# Shaping a nanobody against a putative acyl-carrier protein

The surface this nanobody covers is mostly helical, a hydrophobic patch bordered by acidic side chains. It belongs to a putative acyl-carrier protein from bacteria. Nothing here is measured in a lab: both the structures and the effect of each change are computed.

Target sequence: MSQRFRPAVREFIAENFLFRADAEIADDQSLLESGVMDSTGVLELIAFLETSYGISIEDEEIIPQNLDSVDAMTNYLARKLPVAA

Starting nanobody: EVQLVESGGGLVQPGGSLRLSCAASGFTFSIALMSWVRQAPGKGLEWIGRINFKGRTKYNPSLKSLVTISRDNSKNTLYLQMNSLRAEDTATYYCARIDVLSVLRRGSGLDALDYWGQGTTVTVSS

Predicted starting complex, target first:
């Protein structure tokens, strides 16, 4: 489930926060502590997730536990898009 | 350069309706989260509501029945429709952009608004 999301999430982060498509980032690396997040980038990240996966990110869900790393985002997406019951 | 310009304020009778506009430029409006805030004379700031890029809204519960926030991404314009206006709705009305990085770090609130317009004044008087 979460492996399905990782390539697209990594690519977005590399292009939009690291500004290099070939950039490498550890899946557990904090984007806030790394200093790579900016206001425009976070906005584009939210829009990317909502548009790519058809989800709605509530204000209360805009928290580091959901969005601060590749791991956080993929786990968050898995919770929002569970395998069909 | 980010710019937000409100318009549509003026004098209105109690019970009347008014639509305010906010023209946005200098950023990608179509993916921005936007908010309306007001300040009555001599009072503090009061949050009215916000709208996300898909048009989903959240409102101050005390104002929910009186206001509707909408947006037109093709015109880079945010709107506030106000109905059944009362004397206590007399205020300067501001449009503002939500800084989602501040929301991420500290949570939602008025301090997460990074750019504000100059405001447009609404006076409700008989």
């Amino acid at each position: 489930m979460s492996q399905r999301f990782r390539p697209a999430v990594r690519e977005f982060i590399a292009e939009n926060f690291l500004f290099r498509a070939d950039a490498e980032i550890a899946d557990d690396q904090s984007l806030l502590e790394s200093g790579v997040m900016d206001s425009t980038g976070v906005l584009e990240l939210i829009a990317f997730l909502e548009t790519s996966y058809g989800i709605s990110i509530e204000d209360e869900e805009i928290i580091p536990q959901n969005l601060d790393s590749v791991d956080a985002m993929t786990n968050y997406l898995a919770r929002k898009l569970p395998v069909a019951a | 350069e980010v710019q937000l310009v409100e318009s549509g304020g003026g004098l209105v009778q109690p019970g009347g309706s008014l639509r305010l506009s906010c023209a946005a430029s200098g950023f990608t409006f179509s993916i921005a989260l936007m908010s309306w805030v007001r300040q009555a004379p001599g009072k503090g700031l009061e949050w009215i509501g916000r709208i996300n890029f898909k048009g989903r809204t959240k409102y101050n519960p005390s104002l929910k029945s009186l206001v509707t926030i909408s947006r037109d991404n093709s015109k880079n314009t945010l709107y506030l429709q106000m109905n059944s206006l009362r004397a206590e709705d007399t205020a300067t009305y501001y449009c503002a952009r939500i800084d989602v990085l501040s929301v991420l770090r500290r949570g939602s609130g008025l301090d997460a608004l990074d750019y504000w317009g100059q405001g447009t004044t609404v006076t409700v008087s008989s």

Residues are numbered sequentially along each chain, not by an antibody scheme. At the start, the binder's CDR3 loop lies across the hydrophobic patch, which includes target L32, V42, L43 and I62, while CDR2 faces target E50, E58, D59 and E60. Each design is made from the best one so far, the incumbent, and compared with it.

## CDR3 and CDR1 over the hydrophobic patch

Design 1. What happens when two CDR3 valines are enlarged by V100I/V103F?

Result. Predicted binding is improved. Binder position 100 keeps target V42 and L43 and trades I46 for S39, while binder F103 keeps target I62 and also reaches D59. In CDR2, N52 gains a hydrogen bond to target D59, K54 swaps a hydrogen bond with the backbone of target E50 for a salt bridge, and F53 leaves target A47 and E50. The larger side chains may cover the patch more fully, though neither can be credited alone. This design becomes the incumbent.

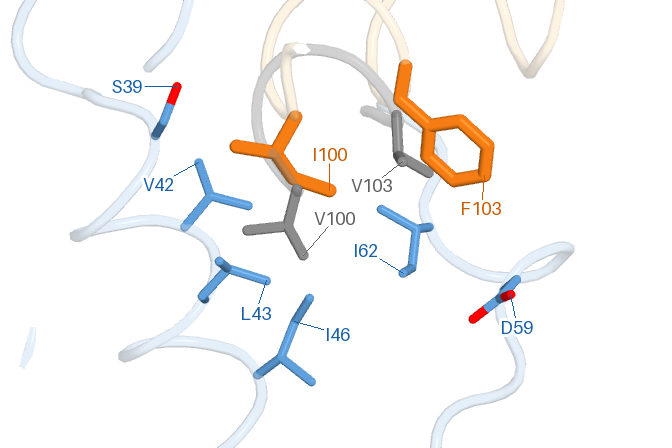
V100I/V103F is shown with old side chains in gray, new ones in orange, and target S39, V42, L43, I46, D59 and I62 in blue. In every panel, a dashed line is a polar contact in that particular model; the discussion ignores those that don't recur across predictions.

Design 2. How does the binder fare with L33F/F103P?

Result. It is expected to be a much weaker binder. In the incumbent, L33 of CDR1 grazes target L43, and F103 rests on target D59 and I62. The variant cannot be placed reliably, so its contacts are unknown. Proline removes the aromatic ring and restricts the backbone, which could distort CDR3, but added bulk at binder position 33 could also be responsible.

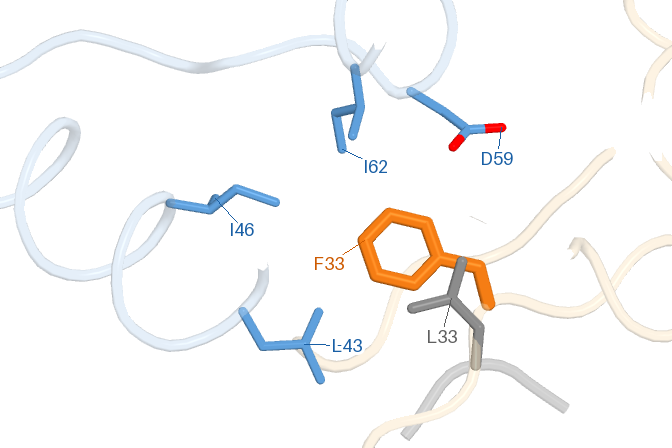
L33F is shown beside target L43, I46, D59 and I62.

Design 3. What does exchanging leucine for its isomer, L104I, do?

Result. This single change is predicted to be very harmful. Binder L104 nestles among target L32, M37, I62, I63, P64 and L67, and with isoleucine no dependable pose emerges. The two residues are equal in size and similarly hydrophobic, so shape is the likely cause: isoleucine branches next to the backbone and may fit this site poorly.

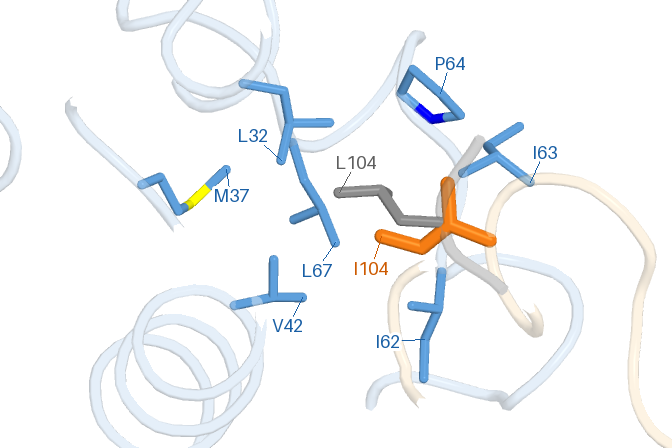
L104I is shown among target L32, M37, V42, I62, I63, P64 and L67.

Design 4. What follows from F103Y/L104V?

Result. Predicted binding is sharply reduced. The incumbent has F103 on target D59 and I62, and L104 in the hydrophobic site, whereas the variant's placement is uncertain. Valine branches as isoleucine does, so it may share the same difficulty. The effect of tyrosine's added hydroxyl cannot be separated out.

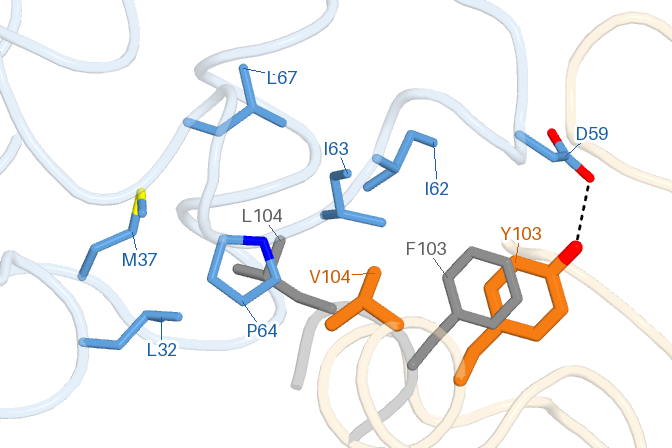
F103Y/L104V is shown with target L32, M37, D59, I62, I63, P64 and L67.

Design 5. What if D99N/F103R makes CDR3 more positive?

Result. The pair is expected to hurt a great deal. Beforehand, binder D99 hydrogen-bonds to target S39 and binder F103 lies on target D59 and I62; afterwards there is no trustworthy pose. Asparagine may accept that hydrogen bond less well. Arginine could in principle pair with target D59, but is probably a poorer cover for I62.

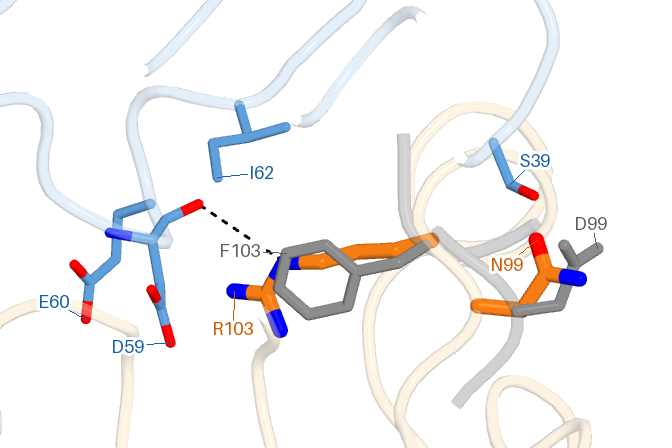
D99N/F103R is shown near target S39, D59, E60 and I62.

Design 6. How does I31Y/L104A, which enlarges a CDR1 residue and shrinks one in CDR3, compare?

Result. Predicted binding is essentially unchanged. Binder A104 gives up the leucine's packing and only brushes target I63. Binder position 31 leaves target L43 to lie against I46, A47 and E50, with a hydrogen bond to E50.

The whole binder shifts. Its F27, F53 and R97 pick up target L43, I62 and T40 respectively, while its K58, L101 and F103 lose target E60, M37 and I62. The new contacts may offset the lost ones, so L104 is dispensable in at least this arrangement. Neither change is carried forward.

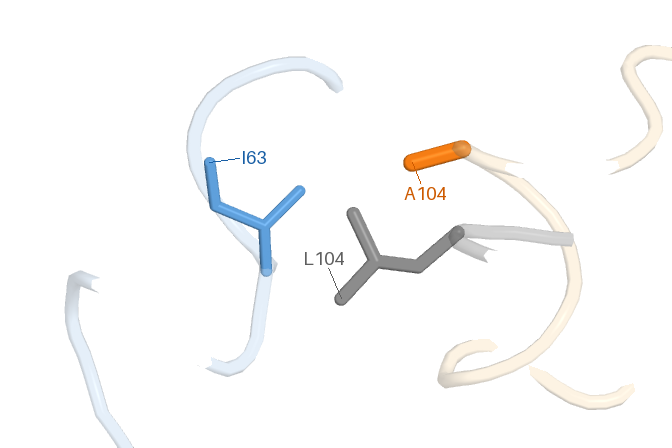
L104A is shown near target I63, with the old binder laid onto the new pose.

## The acidic border and the patch beside it

Design 7. What is the effect of removing two positive charges with K58F/R105Q?

Result. A far weaker binder is expected. In the incumbent, K58 forms a salt bridge with target E60, and R105 leans on target L32. The variant has no reliable structure to compare. Phenylalanine cannot form the salt bridge, and less positive charge may suit this acidic surface poorly, but either change could be the cause.

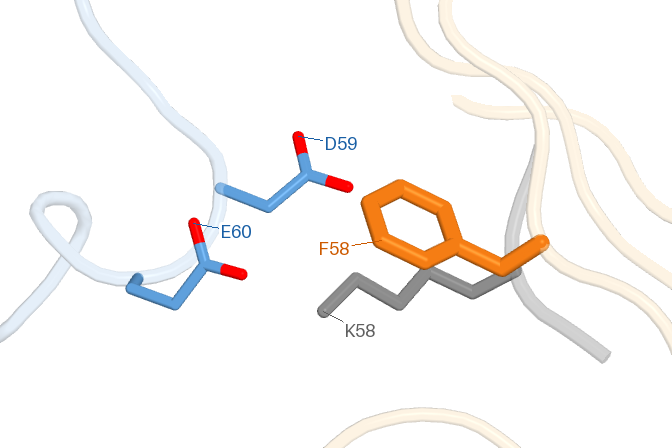
K58F is shown beside target D59 and E60.

Design 8. How does CDR3 respond to I100H/L104E?

Result. These changes are predicted to be severely harmful. Binder I100 ordinarily sits on target S39, V42 and L43, and binder L104 in the site around target I62 and L67. With both replaced, the complex is not modelled with confidence. Burying a polar ring and a carboxylate against hydrophobic residues would plausibly be costly.

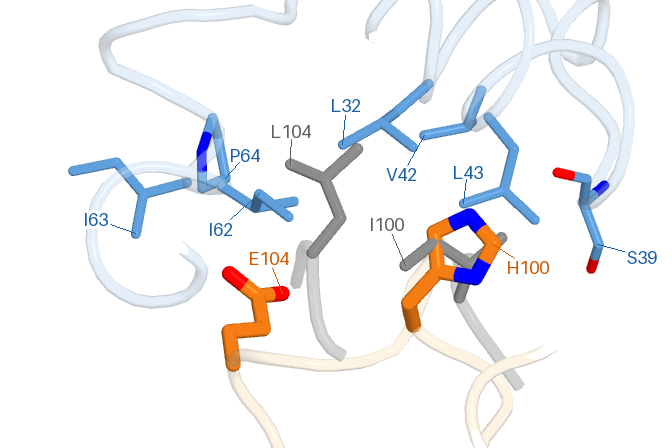
I100H/L104E is laid onto the earlier design's pose, with target L32, S39, V42, L43, I62, I63 and P64.

Design 9. What comes of replacing two arginines through R56Y/R105M?

Result. Predicted binding is greatly reduced. The incumbent's R56 forms salt bridges with target E58 and E60, and its R105 touches target L32. The new residues cannot be located reliably. Methionine seems a reasonable partner for leucine, so the lost salt bridges are the likelier explanation, although this design does not isolate them.

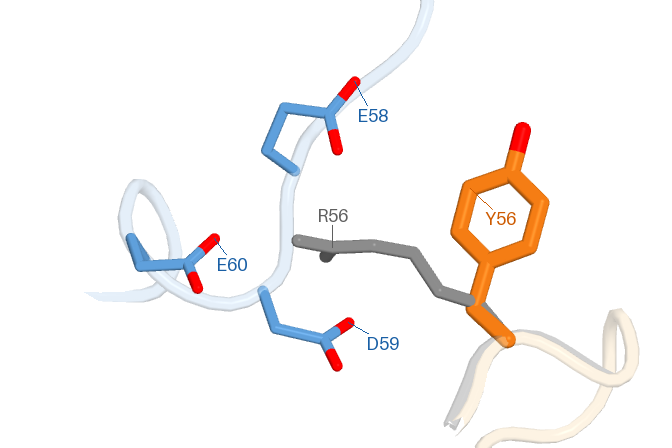
R56Y is laid onto the earlier design's pose, beside target E58, D59 and E60.

Design 10. Does N52P/R105G help or hurt?

Result. It is expected to hurt badly. Binder N52 hydrogen-bonds to target D59, which proline's side chain cannot do, and glycine has no side chain to replace binder R105 against target L32. Both changes also alter backbone flexibility and might reshape their loops, but no credible pose is available to check this.

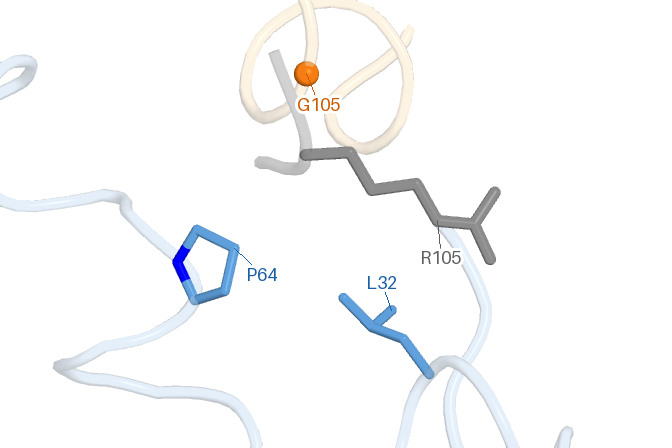
R105G is shown near target L32 and P64.

Design 11. What do two new aromatic residues, R50Y/L104W, bring?

Result. This is expected to be a much weaker binder. Tyrosine cannot keep the salt bridge from binder R50 to target D59, and tryptophan may be too large for the site that binder L104 occupies. Both explanations are inferences, since the variant's position on the target is unresolved.

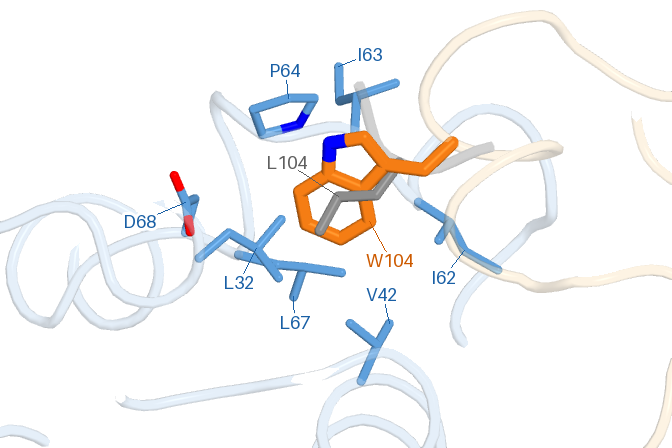
L104W is shown among target L32, V42, I62, I63, P64, L67 and D68.

## Around target L43 and L32

Design 12. How does A32Y/L104I fare?

Result. The combination is predicted to be very harmful. The incumbent's A32 just reaches target L43 and its L104 fills the hydrophobic site, while the variant finds no convincing placement. L104I alone has a similarly large effect in design 3, so little can be learned here about A32Y. Design 1 remains the incumbent.

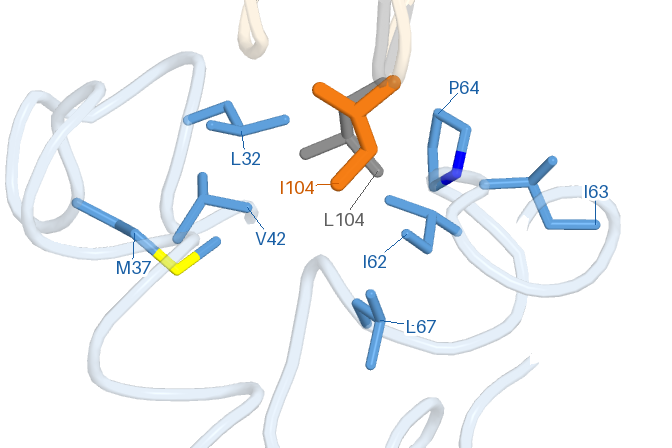
L104I is shown with target L32, M37, V42, I62, I63, P64 and L67.

Design 13. What does a larger ring in CDR2, F53W, do?

Result. The change is predicted to be helpful. Binder F53 lies against target L43, whereas W53 spans target I46 and I62 and hydrogen-bonds to E50. Binder I100 also regains target I46, and binder K58 comes to rest against target E60. Tryptophan probably suits this boundary because it offers a broad face to the isoleucines and an NH donor to the glutamate. F53W joins the incumbent.

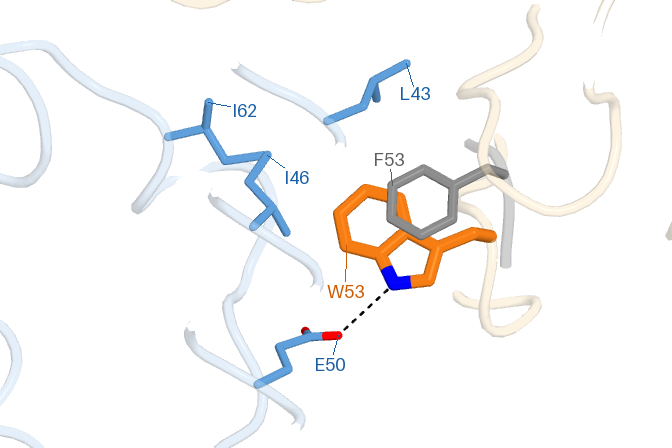
F53W is shown with target L43, I46, E50 and I62.

Design 14. What happens with the adjacent CDR1 changes A32Y/L33I?

Result. A stronger binder is expected. Neither old residue has a lasting contact in the incumbent. Now binder Y32 lies on target L43 and binder I33 skims target D59 and I62, although binder K58 no longer packs against target E60. Covering the target's L43 with a ring is a plausible source of the gain, but the two changes are not separated. Both are kept, which suggests that L104I is the trouble in design 12.

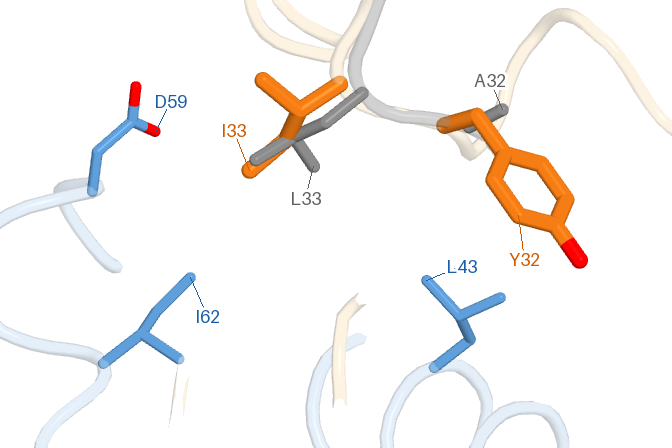
A32Y/L33I is shown beside target L43, D59 and I62.

Design 15. How does I31Y/S108D compare with the incumbent?

Result. Predicted binding is improved. The contacts do not explain why: binder Y31 touches target L43 more lightly than I31 does, binder position 108 has no persistent contact before or after, and binder W53 loses its hydrogen bond to target E50. Both changes are carried forward.

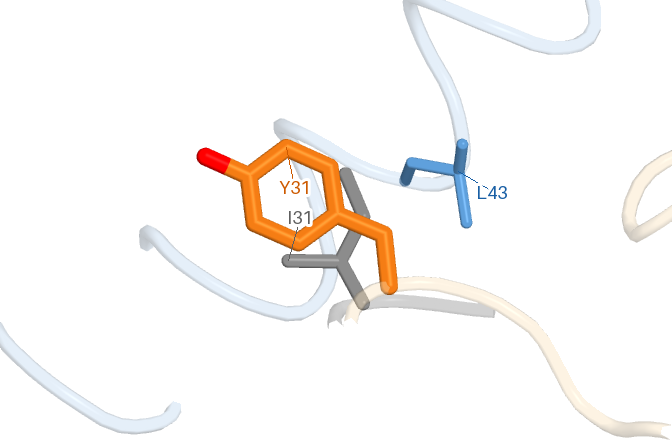
I31Y is shown next to target L43.

Design 16. What is the effect of Y31M/R105L?

Result. The pair is expected to help. Binder M31 settles against target L43, which the tyrosine only grazes, and binder L105 keeps the arginine's contact with target L32. Binder W53 recovers its hydrogen bond to target E50 and also packs against it. Aliphatic side chains may match these two target leucines better, though neither change is isolated. Position 105 evidently need not be charged in this setting, and both changes are kept.

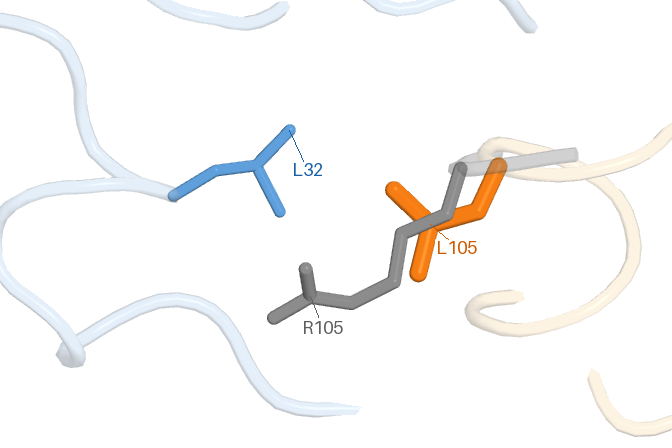
R105L is shown next to target L32.

## The interface as a whole

Design 16 is the best overall and is expected to be a much stronger binder than the start. It carries I31M/A32Y/L33I/F53W/V100I/V103F/R105L/S108D, and its interface is predicted with confidence.

Final nanobody: EVQLVESGGGLVQPGGSLRLSCAASGFTFSMYIMSWVRQAPGKGLEWIGRINWKGRTKYNPSLKSLVTISRDNSKNTLYLQMNSLRAEDTATYYCARIDILSFLLRGDGLDALDYWGQGTTVTVSS

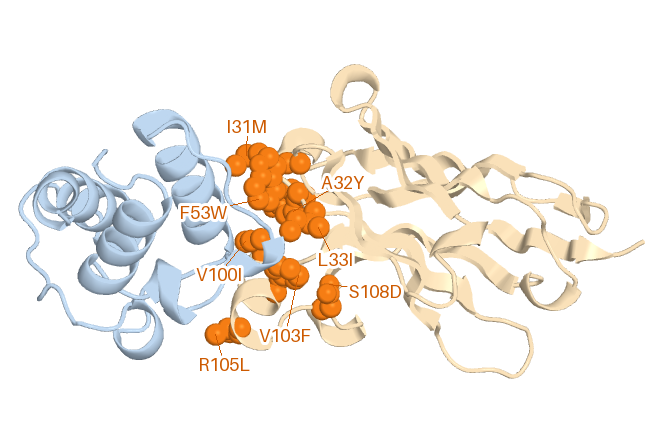
The final complex is shown with the target in pale blue, the binder in pale orange, and side chains that differ from the start as orange spheres.

The predictions favor a hydrophobic CDR3 on the target's hydrophobic patch. Binder I100 covers target V42, L43 and I46, binder L101 lies along target M37 to S39, binder F103 meets target D59 and I62, and binder L105 meets target L32. At binder position 104, among target V42, I62, I63, P64 and L67, they favor leucine. In CDR1, M31 and Y32 add nonpolar surface against target L43.

At the border they favor positive charges and hydrogen-bond donors in CDR2: R50 and N52 for target D59, K54 for target E50, and R56 for target E58. Binder W53 links the hydrophobic and acidic regions, and binder D99 supplies a hydrogen bond to target S39.

The clearest change to avoid is L104I. Valine, glutamate and tryptophan at that position also appear only in designs with greatly reduced predicted binding, and alanine breaks even alongside I31Y in a shifted pose. The predictions likewise disfavor designs that replace CDR2's positive residues with aromatics, put proline at binder position 52 or 103, or carry D99N, I100H or F103R, though all of that evidence comes from paired changes.